# Reshaping a minibinder's interface

The target is a cyclic nucleotide-binding domain-containing protein from Bacteria candidate phyla.

Target sequence: MLRRRINNKNKMIQILKNIPFFSTLSDQDLQVIAEKVTMEYYPASYTLFNEGDPGDIMYIIKTGSAEVVRNNAIVATLGAGDFFGEMALVSDEPRNATLKITAEMEVLTLKKEDFRHLLETNANIASMVSYEVVKRVNEND

Starting binder sequence: SAEREEQLELQRQHLDFLQRFQRITPEQRAEIKAIGQAVVAEYPGLSEREQLEIMFRRAYAFLKQ

Co-folded model of the target and the binder:
């Protein structure tokens, strides 16, 4: 019983270590996060959420791709290692874009409360998200 | 410790930045983009991480005005 739980958690930790967003976190932080994330699967052509929807989930892409649509225009494409949905979680604002899956996706999900806690207790995560946001502006997101 | 206190303050600044960034106008977004372009032009020899730190500092200062 305990060994299977540890093995499942260790498998998730190994997955997280291969994702840039998580790759520099301590083993202690990874253990906490591994208990909070869920792996989800979405087929191509699925619309994950629409601009204006309420949102309480942040997504980190393991495999697959998606288009970010704002005001009926594709403003970005996302692939493995990218994350999205983070801005709705730092405030209670609605989703600012529609997220359309373009290639079959495996995605890690993190609830609003768990993401906020991570930002509030981990300086590395807070800075990484801030730098990614700045980087995306300069890449004409 | 002093290091821990510094890390907590940096963390708070990043959280404040993210909250302000959520509500930026198109004009503010364009200014943040201009800040980033200027940093790349001014410091072409710095690493991407070092450039992003300067971009963050300037963008945050701009949003706090």
């Amino acid at each position: 019983m305990l060994r299977r739980r540890i093995n499942n958690k260790n498998k998730m930790i190994q997955i997280l270590k291969n994702i840039p967003f998580f790759s520099t976190l301590s083993d202690q932080d990874l253990q906490v996060i591994a208990e909070k994330v869920t792996m989800e699967y979405y087929p191509a052509s699925y619309t994950l959420f629409n601009e204006g929807d309420p949102g309480d989930i942040m997504y980190i892409i393991k495999t697959g791709s998606a288009e970010v649509v704002r005001n009926n225009a594709i403003v970005a494409t996302l692939g493995a290692g990218d994350f999205f949905g983070e801005m709705a979680l730092v405030s209670d604002e609605p989703r600012n874009a529609t997220l359309k899956i373009t290639a079959e996706m495996e995605v890690l999900t993190l609830k609003k409360e768990d993401f906020r806690h991570l930002l509030e207790t981990n300086a590395n995560i807070a800075s990484m998200v801030s730098y990614e946001v700045v980087k995306r502006v300069n890449e004409n997101d | 410790s002093a290091e821990r206190e510094e890390q907590l303050e940096l963390q708070r600044q990043h959280l404040d930045f993210l909250q302000r960034f959520q509500r930026i106008t198109p004009e503010q977004r364009a200014e943040i983009k201009a800040i980033g372009q200027a940093v790349v032009a001014e410091y072409p020899g710095l690493s991407e991480r070092e450039q992003l730190e300067i971009m963050f500092r300037r963008a945050y200062a701009f949003l706090k005005q």

Every structure and outcome here is a computed prediction, and none comes from an experiment.

## Along the binder's first helix

Trial 1 makes p.Leu18Ala + p.Arg49Val + p.Glu53Phe. Of the two, this variant and the starting baseline, the baseline is by far the better predicted binder. Leu18, in helix 1, rests against the target's Val90, Val129 and Val133, a hydrophobic patch that alanine scarcely reaches. In helix 3, Val49 loses contact with target Tyr131, while Phe53 keeps it. The lost leucine packing is a plausible cause, though no substitution is isolated.

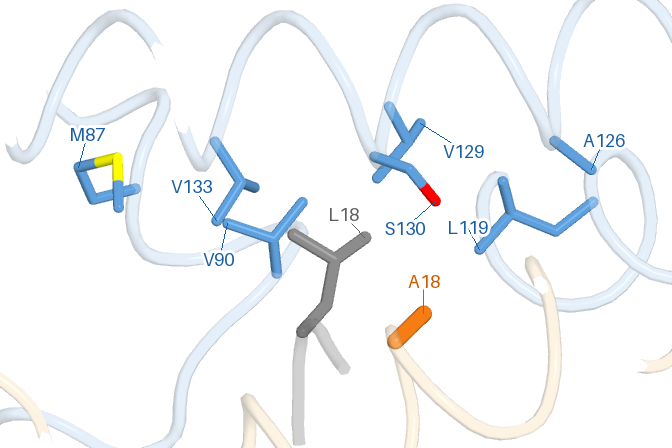
The p.Leu18Ala substitution, with the old side chain gray, the new one orange, and target residues including Val90, Val129 and Val133 blue. Dashes in these pictures mark polar contacts in a single prediction; a bond that most other predictions lack is treated as absent in the text.

Trial 2, p.Gln7Ile, registers as essentially no change from the baseline in predicted binding. Either side chain only grazes target Ala123, so the added hydrophobic surface probably has little to bury itself against. Gln7 stays.

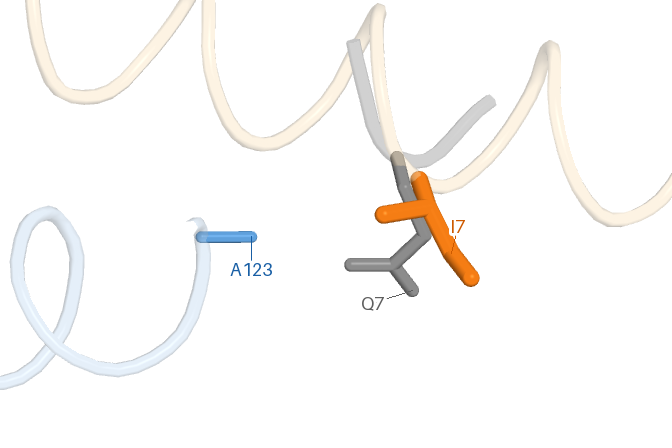
The p.Gln7Ile substitution beside target Ala123.

In trial 3, p.Gln22Phe appears to impair predicted binding severely. Gln22 lies against target Met87 and hydrogen-bonds to target Ser91. A rigid aromatic ring may be too bulky here, but the variant cannot be placed reliably on the target, so its contacts are unknown.

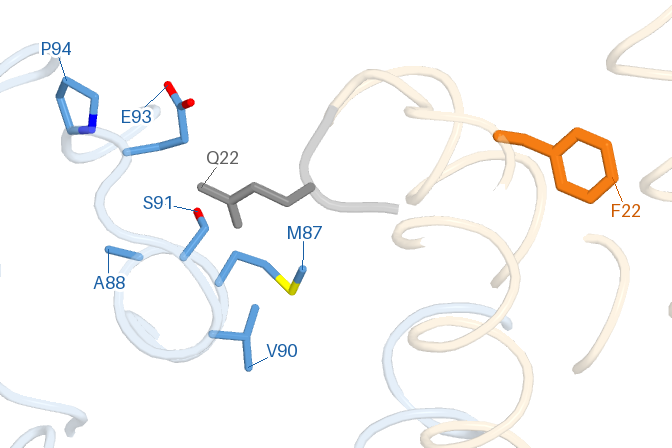
The p.Gln22Phe variant laid onto the baseline's pose, near target Met87, Ser91 and Glu93.

Trial 4 makes p.Leu18Met + p.Gly36Ala + p.Glu53Gln, and of the two designs, the baseline is predicted to bind better. Met18 keeps leucine's valine partners and adds target Ser130. Ala36, in helix 2, makes fuller contact with target Asn138, and Gln53 stays on target Tyr131. These contacts do not explain the decline.

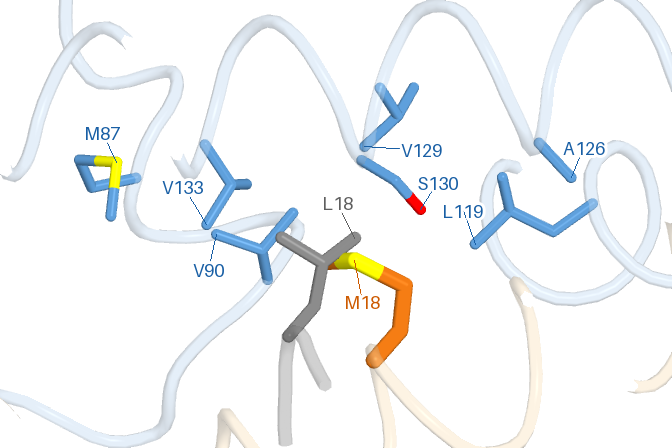
The p.Leu18Met substitution with target Val90, Val129, Ser130 and Val133.

## Around target Tyr131 and Ser91

Trial 5, p.Leu52Ala, brings no appreciable change in modelled binding. Alanine at this helix 3 position still touches the target's Tyr131 and Lys135, suggesting that the rest of the leucine adds little. The baseline keeps Leu52.

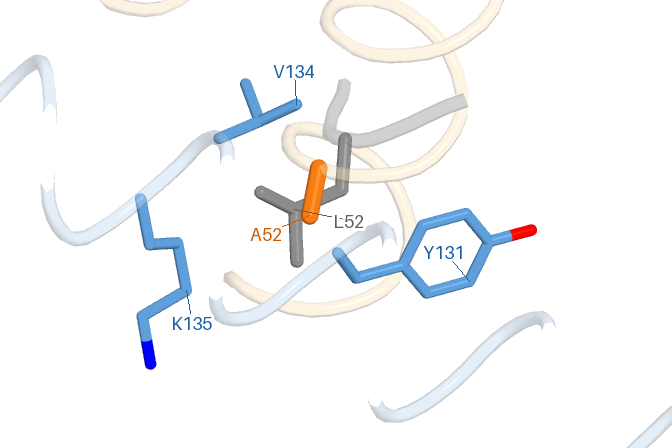
The p.Leu52Ala substitution with target Tyr131, Val134 and Lys135.

In trial 6, p.Phe56Met appears to have little effect on predicted binding. Methionine preserves the contacts with target Ser130 and Tyr131 and also reaches Val134, so an aromatic ring seems dispensable at this helix 3 site. Elsewhere, binder Gln22 lets go of target Met87 and Ser91 with no evident net cost. Phe56 stays.

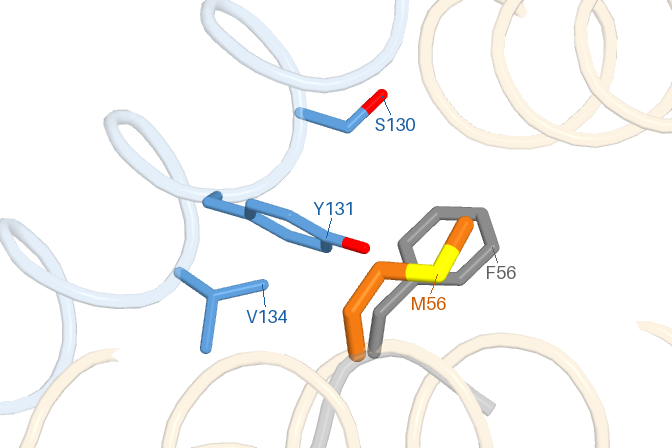
The p.Phe56Met substitution with target Ser130, Tyr131 and Val134.

Trial 7 makes p.Gln22Ala. Between variant and baseline, the better predicted binder is the variant, which becomes the new baseline. Alanine gives up the contact with target Met87 and the hydrogen bond to Ser91, and simply sits against that serine. Binder Leu18 also gains contact with target Ser130.

Together with the phenylalanine result, this suggests that a small side chain lets helix 1 settle more comfortably. A hydrogen bond does not always repay the cost of immobilizing a flexible side chain and stripping away its water.

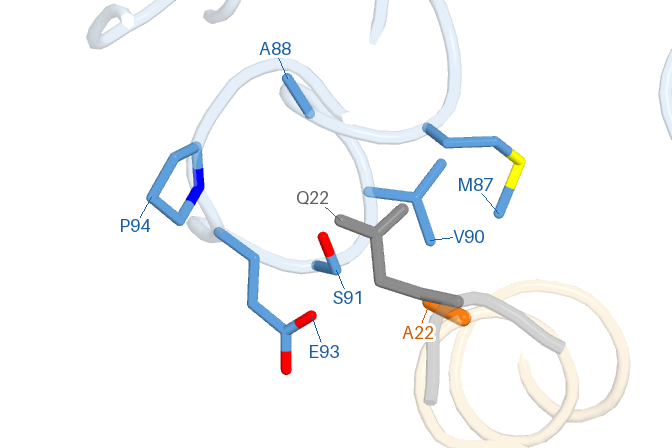
The p.Gln22Ala substitution near target Met87, Ser91 and Glu93.

Trial 8, p.Arg49Asn, comes out about level with the baseline in predicted binding and is not kept. Arginine leans on target Tyr131, whereas the shorter asparagine finds no lasting partner. That contact seems expendable, making its loss an unlikely explanation for trial 1.

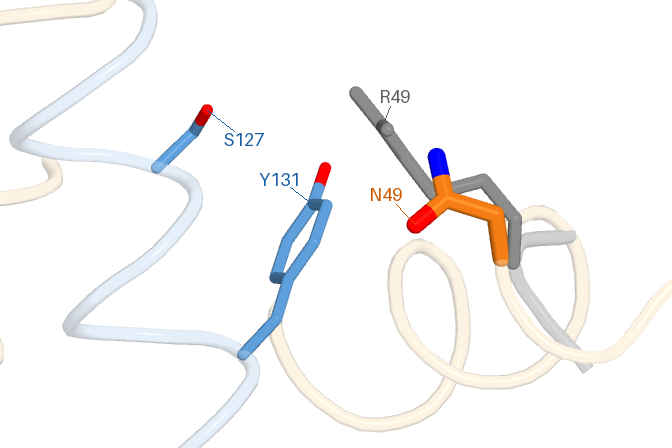
The p.Arg49Asn substitution with target Ser127 and Tyr131.

## Facing target Leu119 to Ala123

In trial 9, p.Leu15His + p.Leu18Phe + p.Glu53Ile appears to weaken predicted binding greatly. Leu15, in helix 1, covers target Leu119 and Glu120, but the more polar histidine only brushes Glu120. Phe18 gains target Val90 and Ala126 while losing Val133, and Ile53 remains against target Tyr131. Poorer packing at position 15 or an awkward fit at 18 could be responsible, but the trial cannot separate the substitutions.

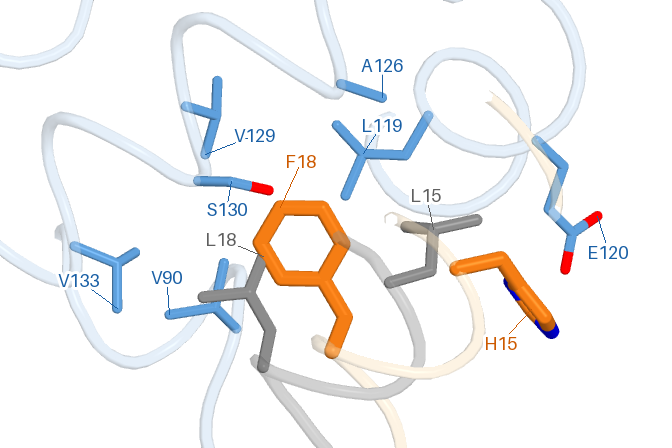
The p.Leu15His + p.Leu18Phe substitutions with target Val90, Leu119, Glu120, Val129 and Val133.

Trial 10 makes p.Leu15Phe + p.Glu48Leu + p.Met55Gln. Of the two designs, the variant is expected to bind better, and all three substitutions enter the baseline. Phe15 keeps target Leu119 but loses Glu120. In helix 3, Leu48 gives up a salt bridge with target Lys135, yet also removes a negative charge close to target Glu139. Gln55 retains methionine's contact with target Val134, and its amide adds a hydrogen bond to Asn138.

Unchanged binder residues respond too: Gln19 hydrogen-bonds to the backbone of target Val90, and Arg23 forms a salt bridge with target Glu93. The new polar contacts and relieved repulsion may all help, so the credit belongs to the combination.

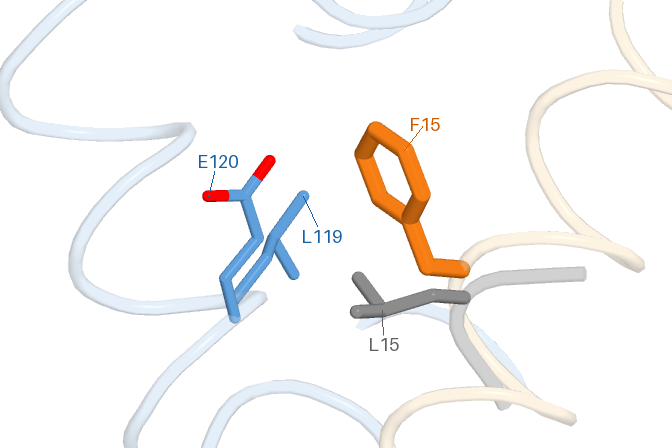
The p.Leu15Phe substitution with target Leu119 and Glu120.

Trial 11, p.Gln11Ala, is a predicted improvement on the baseline and is carried forward. Gln11 touches target Thr121 and Ala123, whereas alanine meets Glu120 and Ala123. One helical turn away, binder Phe15 now reaches target Arg116 and Glu120 as well. Trimming the glutamine may let that ring lie against the hydrocarbon portions of these charged side chains, and alanine also favors helix formation.

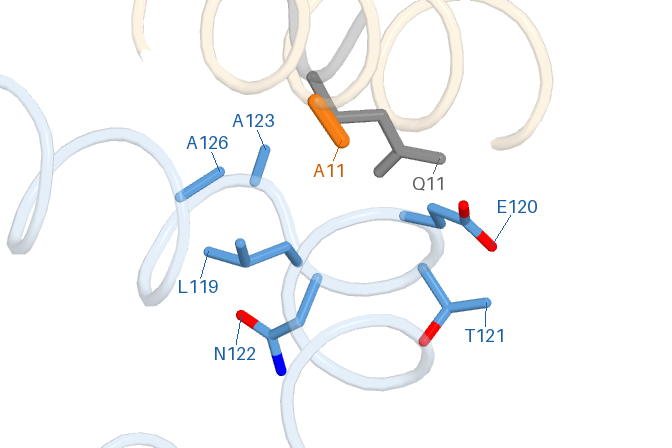
The p.Gln11Ala substitution near target Glu120, Thr121 and Ala123.

In trial 12, p.Phe15Leu + p.Ala22Leu + p.Leu52Thr appears to impair modelled binding sharply. Leu15 holds target Leu119 and Glu120 but lacks the ring's reach to Val90 and Arg116. Leu22 presses against target Met87, Val90 and Ser91, and binder Gln19 loses its hydrogen bond to the Val90 backbone. Thr52 keeps leucine's partners and adds target Val134. Reduced coverage at 15 and renewed bulk at 22 are both plausible causes, though neither is tested alone here.

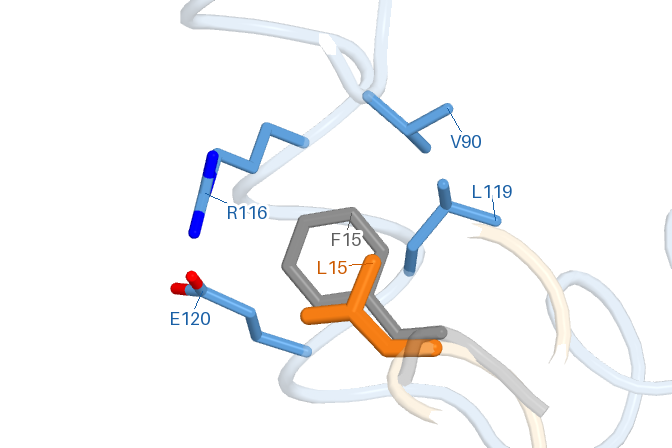
The p.Phe15Leu substitution with target Val90, Arg116, Leu119 and Glu120.

Trial 13 makes p.Ala11Phe, and neither variant nor baseline is clearly the better predicted binder. The ring leaves target Ala123 and lies against Arg116, Leu119 and Glu120. Meanwhile, binder Phe15 loses target Glu120, and binder Leu18 loses target Leu119. The new ring may mostly take over surface that its neighbors already cover. Ala11 stays.

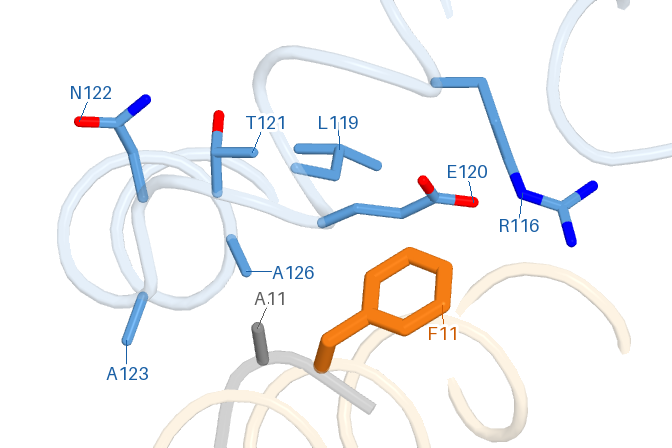
The p.Ala11Phe substitution with target Arg116, Leu119, Glu120 and Ala123.

Trial 14, p.Ala11Leu, marks a large regression from the baseline in predicted binding. Leucine keeps target Glu120 and Ala123 and adds Thr121. Farther along the binder, however, Phe15 and Leu18 both lose target Val90, and Gln19 loses its hydrogen bond to that residue, although Ala22 gains a backbone hydrogen bond with target Asp92. This suggests that helix 1 shifts into a less favorable position. Since phenylalanine is tolerated, the trouble is more likely leucine's branched shape or placement than its size.

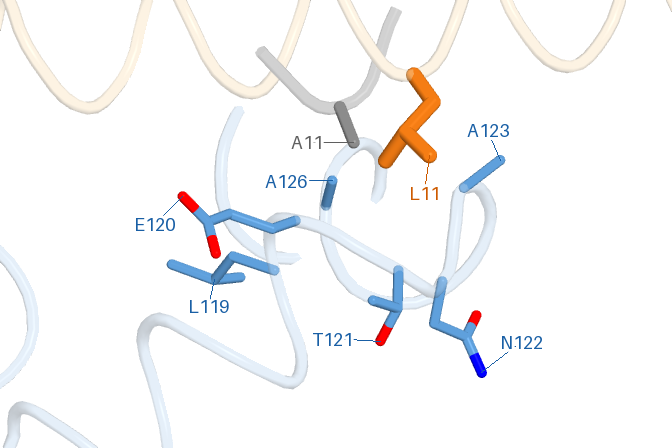
The p.Ala11Leu substitution with target Glu120, Thr121 and Ala123.

## Along the target's valines

In trial 15, p.Leu18Glu appears to impair predicted binding. Glutamate keeps target Val90 and Val129 and hydrogen-bonds to the side chain and backbone of Ser130, but loses Leu119 and Val133. The salt bridge from binder Arg23 to target Glu93 also disappears. The new hydrogen bonds probably cannot offset placing a charge among hydrophobic residues.

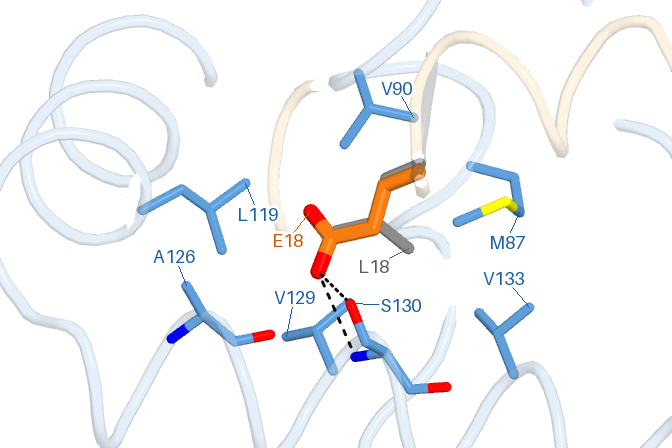
The p.Leu18Glu substitution with target Val90, Leu119, Val129, Ser130 and Val133.

Trial 16 makes p.Ile32Val, and neither design has a clear edge in predicted binding. Valine, in helix 2, rests against target Val137, which isoleucine only skims in the baseline. Both side chains are hydrophobic and beta-branched, so the exchange may be too mild to matter. Ile32 stays.

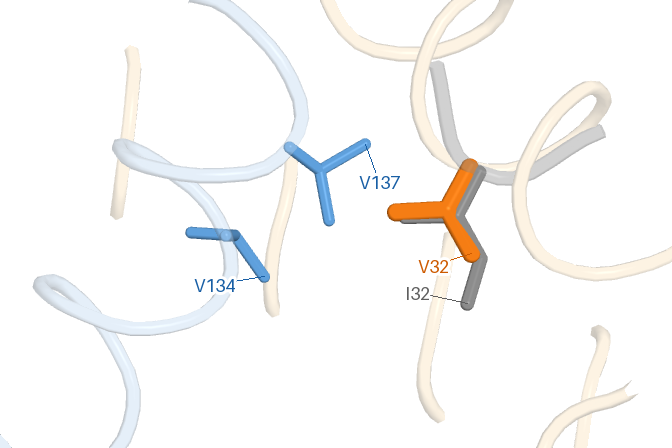
The p.Ile32Val substitution with target Val134 and Val137.

## The whole interface

The best design overall comes from trial 11 and carries p.Gln11Ala + p.Leu15Phe + p.Gln22Ala + p.Glu48Leu + p.Met55Gln. It is predicted to bind far better than the starting design, and its interface is modelled with confidence.

Final binder sequence: SAEREEQLELARQHFDFLQRFARITPEQRAEIKAIGQAVVAEYPGLSLREQLEIQFRRAYAFLKQ

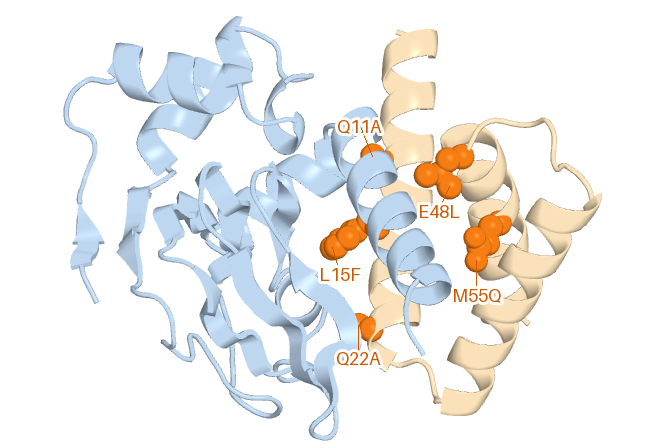
The final complex, with the target pale blue, the binder pale orange, and side chains that differ from the start as orange spheres.

The predictions favor a hydrophobic center on helix 1, with Leu18 against target Val90, Leu119, Val129 and Val133, and Phe15 spanning target Val90, Arg116, Leu119 and Glu120. Every variant replacing Leu18 fares worse, though only glutamate is tested alone, and the support for Phe15 comes from combined substitutions. Alanine is favored on either side, at positions 11 and 22.

Binder His14, Phe17 and Phe21 extend the packing along the target helix from Ala126 to Val137, although their alternatives are untested. Around this center, the favored design pairs Gln19 with the backbone of target Val90, Arg23 with target Glu93, Lys33 with target Asp141, and Gln55 with target Asn138. Binder positions 7, 32, 49, 52 and 56 tolerate the single substitutions tried.

The predictions argue against a negative charge at 18, a bulky residue at 22 and leucine at 11, and more generally against gaining a local contact at the expense of helix 1's fit around target Val90.